Side-chain swaps in a minibinder against a winged helix-turn-helix domain

The target was a winged helix-turn-helix DNA-binding domain from Desulfoluna.

Target sequence: MSRLTPYDEAQALVAAVRVHEFTKKTSPSFKEVAEILGMTTDWVSRVCTELSDKGIIALVEGPFQTTCIVVEDHLAVEALPKKVRENRMEEELKKFKEKTAGIYEQKVKAIQEEQKKKEKDLFDDIAEKFKRELDS

Starting binder: SKEMREKLRELVEELREDAEELVENGDDEMFDAHLRFAKVMVKIYEDEIEEDPENAEDYKKMLADAEDLLADFEELDEERRNN

Every structure and binding outcome here was predicted from computer models, not measured.

We began with Asp18His, in the binder's first helix. Asp18 rested against the target's Phe22 and hydrogen-bonded to its Thr23. The mutant was predicted to bind far more loosely than the baseline, our starting design. The binder docked differently, and His18 found no steady partner. Perhaps the bulkier ring could not reproduce aspartate's short hydrogen bond.

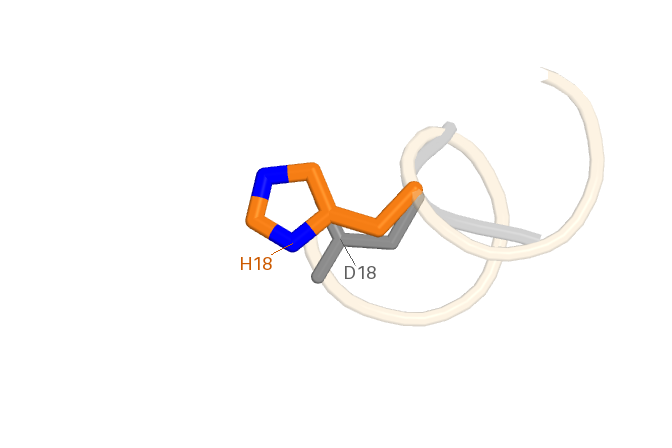
Asp18His, with no target residue near enough to draw; close-ups show old side chains in gray, new ones in orange and target residues in blue. Each close-up shows one of several predicted models, with close polar atoms joined by dashes; a bond that most other predictions lack is treated as absent in the text.

The next mutant paired Asp18Glu with His34Tyr, replacing a second-helix histidine that lay against the target's Val19 and Phe22. Predicted recognition of the target was much poorer. The binder relocated, leaving Glu18 without a stable contact and Tyr34 against target Phe96 and Thr100. Either larger side chain might have disturbed the original fit.

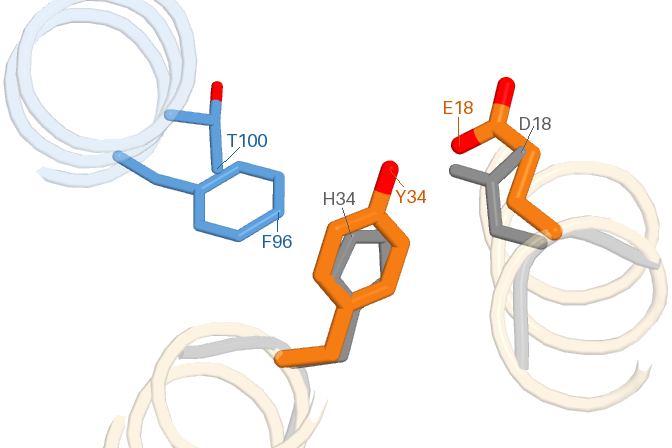
His34Tyr and Asp18Glu, with target Phe96 and Thr100.

Leu15Met and Leu22Val came together in the first helix. Leu15 grazed the target's Val19 and Thr23, while Leu22 leaned on its Phe22. This mutant was expected to lose a great deal of affinity. No reliable binding arrangement emerged, so there were no contacts to explain the loss.

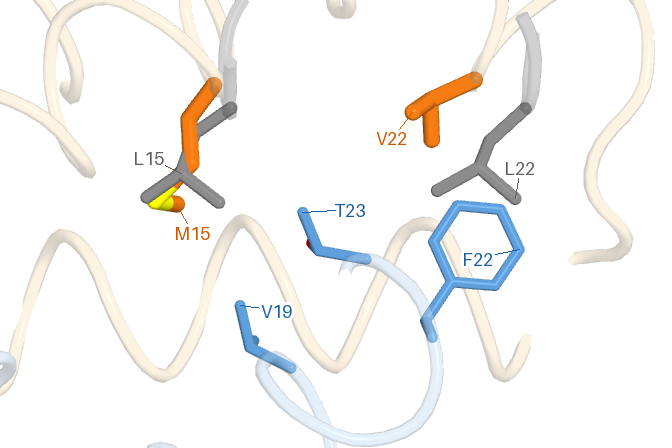
Leu15Met and Leu22Val laid onto the baseline pose, with target Val19, Phe22 and Thr23.

Ala33Glu changed a second-helix residue that only brushed the target's Ala15, Arg18 and Val19. The modelled binding came out far looser. The binder moved, and Glu33 formed a salt bridge with target Lys99 and touched Ile103. Alanine's light contact probably concealed a tight space with no room for glutamate.

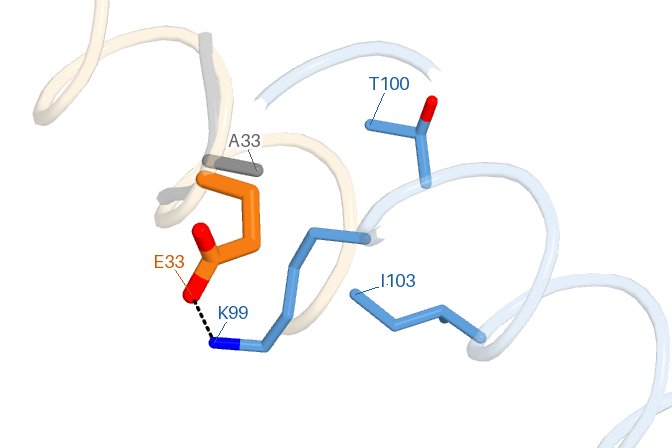
Ala33Glu, with target Lys99, Thr100 and Ile103.

We then had Phe37Tyr with Asp47Glu, both in the second helix. Phe37 sat among the target's Ala15, Ala16, Val19 and Ile36. Asp47 touched target Ser2 and Leu4, and hydrogen-bonded to Ser2 and the Arg3 backbone. Computed recognition was much poorer. Tyr37 kept its neighbors and added a hydrogen bond to the target's Ile36 backbone, but Glu47 merely touched Arg3. The binder's Glu51 also lost its contact with target Met1 and its backbone bonds to Met1 and Ser2. A weakened hold on the target's N-terminus was a plausible cause, though the two swaps could not be separated.

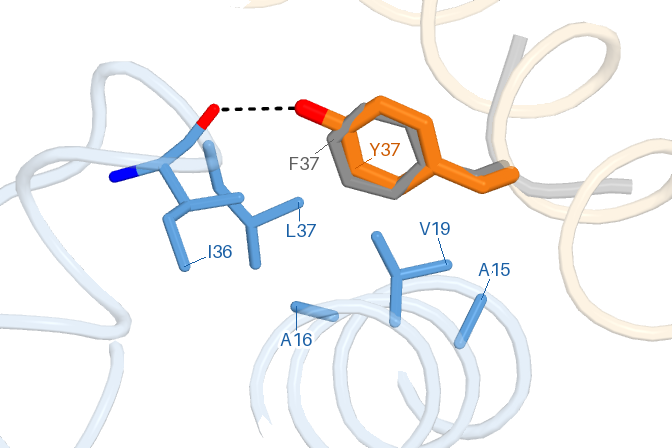
Phe37Tyr, with target Ala15, Ala16, Val19, Ile36 and Leu37.

Leu22Phe put an aromatic ring where the binder's leucine had met the target's Phe22. The mutant was predicted to lose much of its affinity. The pose changed, and the new ring made no lasting target contact. It may have been too large and rigid for that spot.

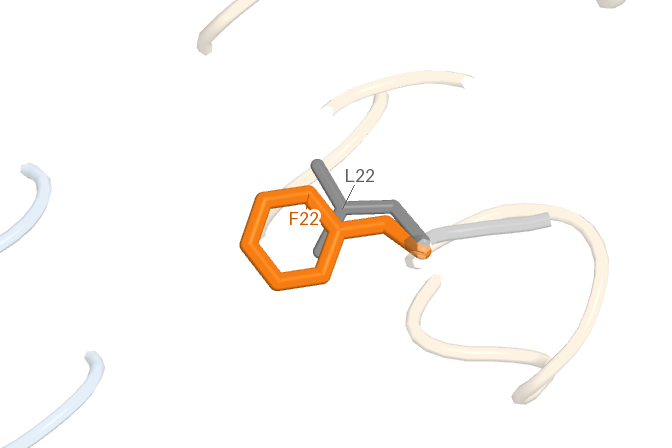
Leu22Phe, with no target residue near enough to draw.

Glu51Met replaced the second-helix glutamate that lay against the target's Met1 and Ser2 and hydrogen-bonded to their backbone. Predicted binding was on par with the baseline, which stayed in place. Met51 touched both residues without the hydrogen bonds, suggesting that those bonds contributed little or that nonpolar contact made up for them.

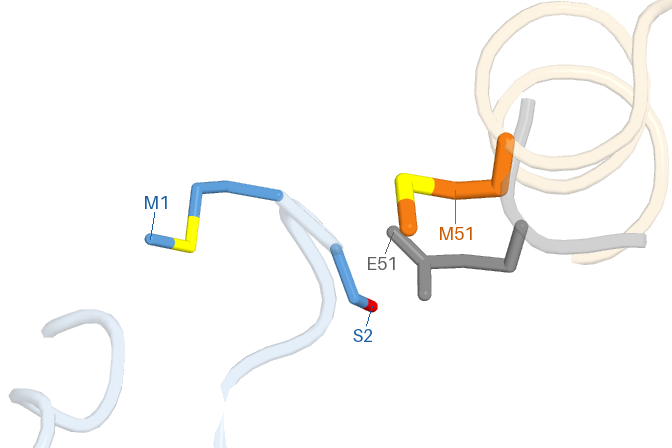
Glu51Met, with target Met1 and Ser2.

Next, Asp18Glu was combined with Ala33Glu, altering the binder's contact with target Phe22 and Thr23 and its light touch on Ala15, Arg18 and Val19. Modelled recognition was poorer. In a different pose, Glu18 had no steady partner and Glu33 lay against target Lys99. Crowding at position 33 could again have displaced the binder.

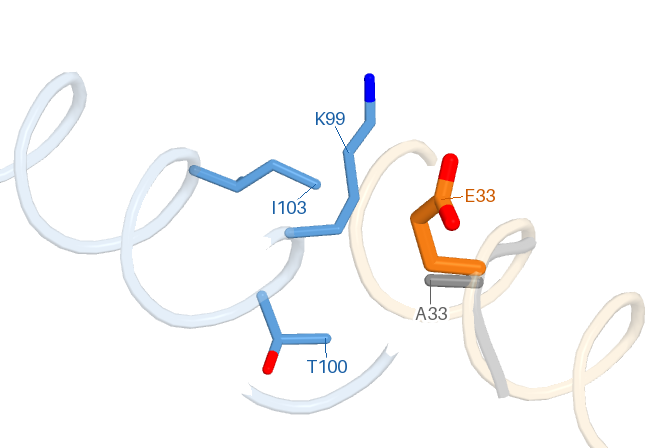
Ala33Glu in the double mutant, with target Lys99, Thr100 and Ile103.

Ala33Leu brought a nonpolar side chain to that same spot beside the target's Ala15, Arg18 and Val19. A large loss of affinity was predicted. The binder shifted, placing Leu33 against target Lys99. Since leucine and glutamate both displaced it, size seemed a likelier problem than charge.

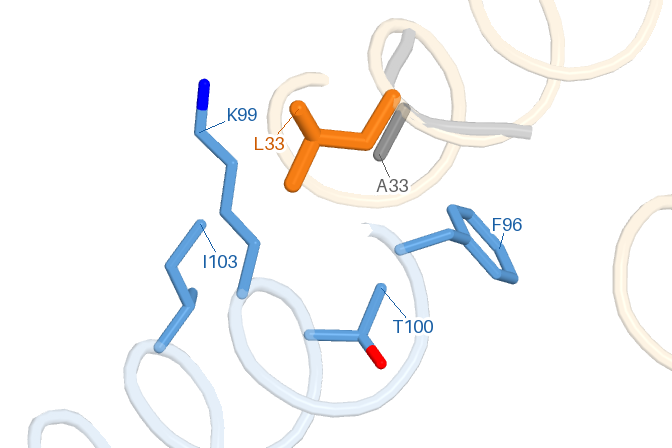
Ala33Leu, with target Phe96, Lys99, Thr100 and Ile103.

Ala33Lys and Asp47Tyr changed that alanine along with the aspartate holding the target's Ser2, Arg3 and Leu4. Binding was computed to be far looser, and the model settled on no convincing pose. Lysine may have crowded position 33, and tyrosine may have broken the N-terminal hydrogen bonds, but neither effect was isolated.

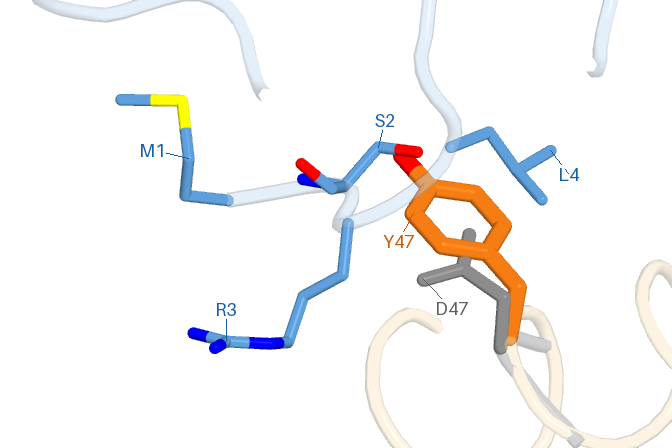
Asp47Tyr laid onto the baseline pose, with target Met1, Ser2, Arg3 and Leu4.

Glu48Phe replaced a second-helix glutamate resting on Met39, in a target loop. Predicted recognition was much poorer. The binder docked differently, with Phe48 against target Arg85. Although methionine often pairs well with aromatic rings, this loop edge apparently did not suit one.

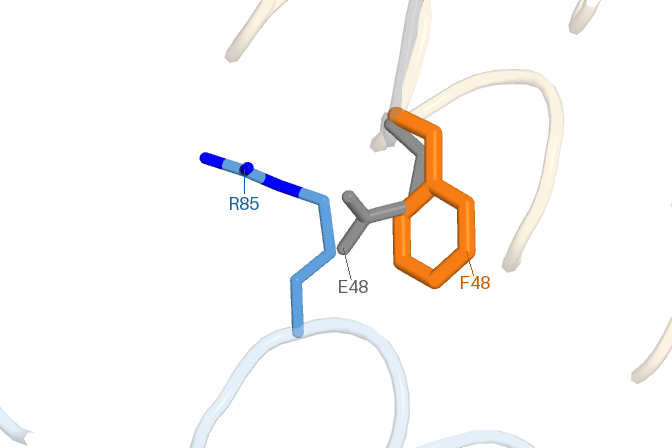
Glu48Phe, with target Arg85.

Met30Phe changed another second-helix residue, one that pressed on the target's Phe22. The mutant was expected to give up a great deal of affinity. In a new pose, Phe30 lay against target Thr100, Ile103, Tyr104 and Lys107. Flexible methionine probably molded itself around the target's ring in a way phenylalanine could not.

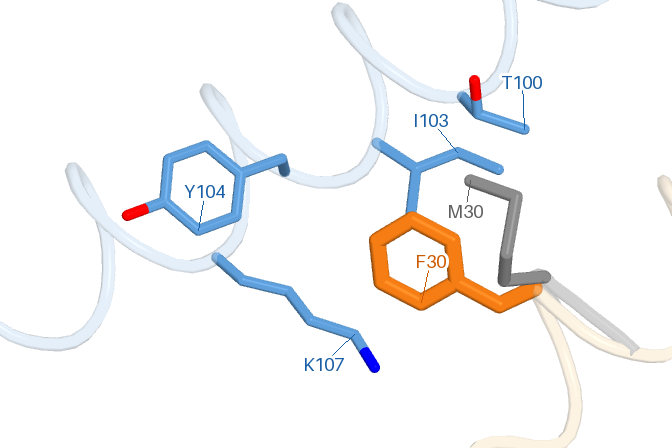
Met30Phe, with target Thr100, Ile103, Tyr104 and Lys107.

Asp18Glu and Asp47Glu lengthened two binder aspartates, hydrogen-bonded respectively to the target's Thr23 and to its Ser2 and Arg3. Modelled binding was far looser. The pose changed, with Glu18 lacking a steady contact and Glu47 forming a salt bridge to target Arg88. Both swaps preserved charge, so side-chain reach likely mattered at one or both sites.

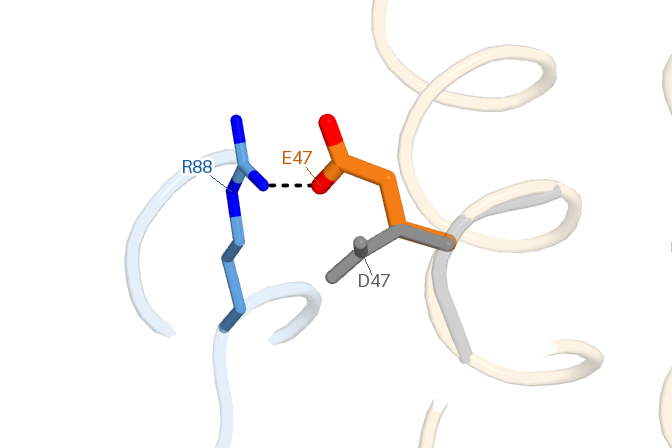
Asp47Glu, with target Arg88.

Glu29Asp and Lys43Leu altered two second-helix residues. Glu29 formed a salt bridge with the target's Arg18, and Lys43 lay against its Asp8, forming another. Predicted recognition was better, and this mutant became the baseline. Asp29 kept the bridge to target Arg18, whereas Leu43 only skimmed target Leu4 and Asp8. The shorter aspartate might have paired with less loss of mobility, or leucine might have steadied the helix. The contacts did not explain the gain, and neither swap was tested alone.

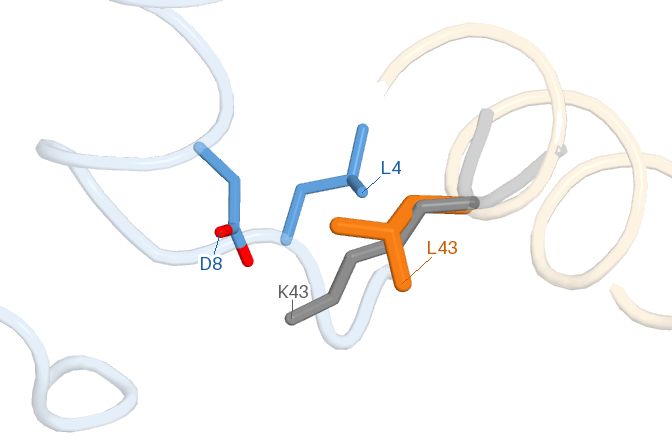
Lys43Leu, with target Leu4 and Asp8.

On that baseline came Phe37Trp and Glu50Val. Phe37 nestled among the target's Ala15, Ala16, Val19 and Ile36, and Glu50, further along the second helix, grazed its Arg3. A large affinity loss was predicted. Trp37 and Val50 kept those same neighbors, so the contacts offered no explanation. Tryptophan may have strained the pocket, or valine may have cost helix stability and attraction to the arginine.

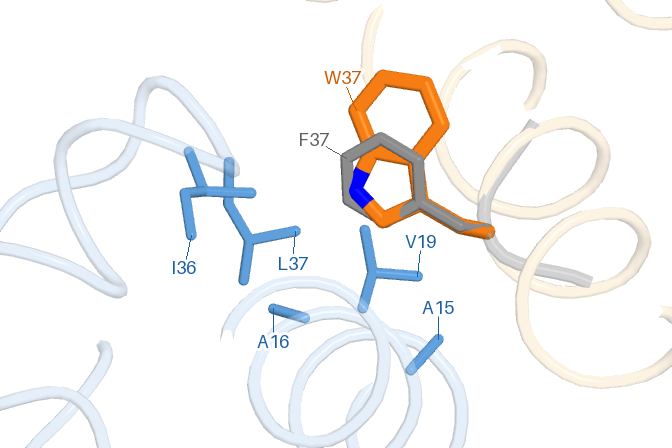
Phe37Trp, with target Ala15, Ala16, Val19, Ile36 and Leu37.

Leu22Phe was also tried on this baseline, again replacing the binder leucine that touched the target's Phe22. Binding was predicted to be far looser. This time no dependable pose appeared, which was consistent with the ring fitting poorly in either background.

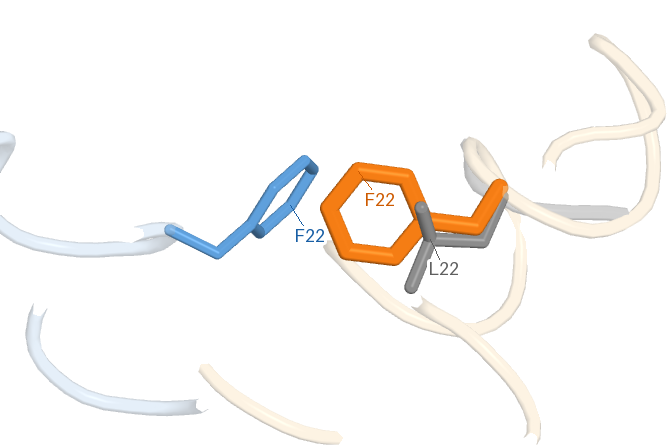
Leu22Phe laid onto the baseline pose, with target Phe22.

Glu48Lys reversed the charge of the binder residue resting on the target's Met39. Computed recognition was better, and the swap was carried into the baseline. Lys48 touched target Gly38 and hydrogen-bonded to its backbone, while the binder's Ile44 gained contact with Met39. Lysine can donate a hydrogen bond to a backbone carbonyl, which neither glutamate nor phenylalanine side chains ordinarily can, and that probably helped secure the loop.

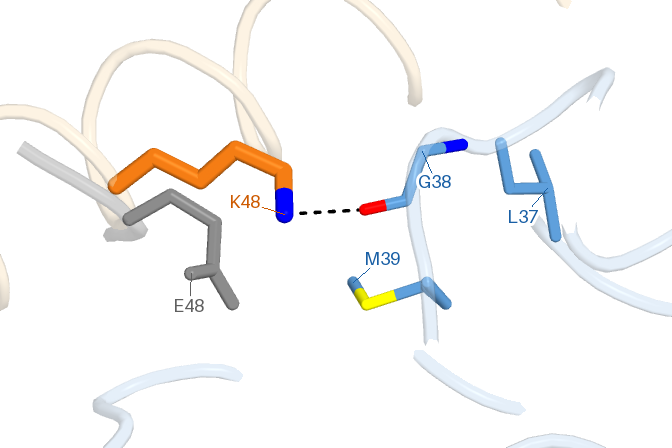
Glu48Lys, with target Leu37, Gly38 and Met39.

That mutant was the best design overall, carrying Glu29Asp, Lys43Leu and Glu48Lys. Its interface was modelled with confidence, and it was predicted to bind far better than the starting design.

Final binder: SKEMREKLRELVEELREDAEELVENGDDDMFDAHLRFAKVMVLIYEDKIEEDPENAEDYKKMLADAEDLLADFEELDEERRNN

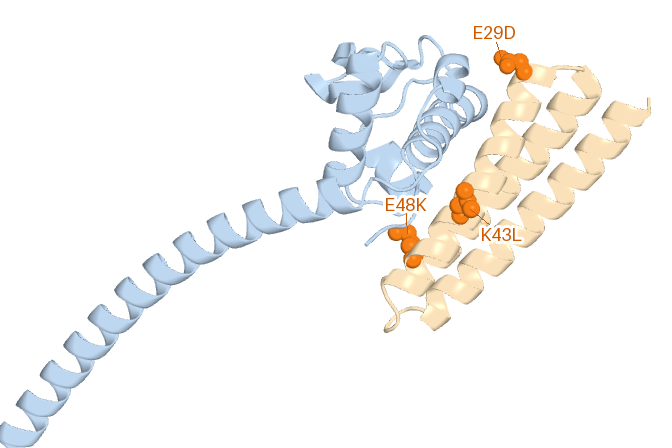
The whole final complex, with the target in pale blue, the binder in pale orange and the changed side chains as orange spheres.

So what did this target want? The predictions favored a close-fitting, largely nonpolar center. Binder Phe37 sat among target Ala15, Ala16, Val19 and Ile36, flanked by binder Val40, Met41 and Ile44, which were never varied. The target's Phe22 was surrounded by binder Leu22, Met30 and His34, with phenylalanine disfavored at both 22 and 30. Binder position 33 did best as a small alanine.

Around that center, the predictions favored well-placed polar groups on the binder: short aspartates at 18 for target Thr23 and at 47 for target Ser2 and Arg3, an acid at 29 for target Arg18, and lysine at 48 for the target's Gly38 backbone. Binder position 43 could do without its salt bridge, at least alongside Asp29, and 51 accepted methionine. The main things to avoid were extra bulk at binder positions 22, 30 and 33, histidine at 18 and phenylalanine at 48. Larger residues at 34, 37 and 47 also looked unfavorable, though they were only tried alongside other swaps.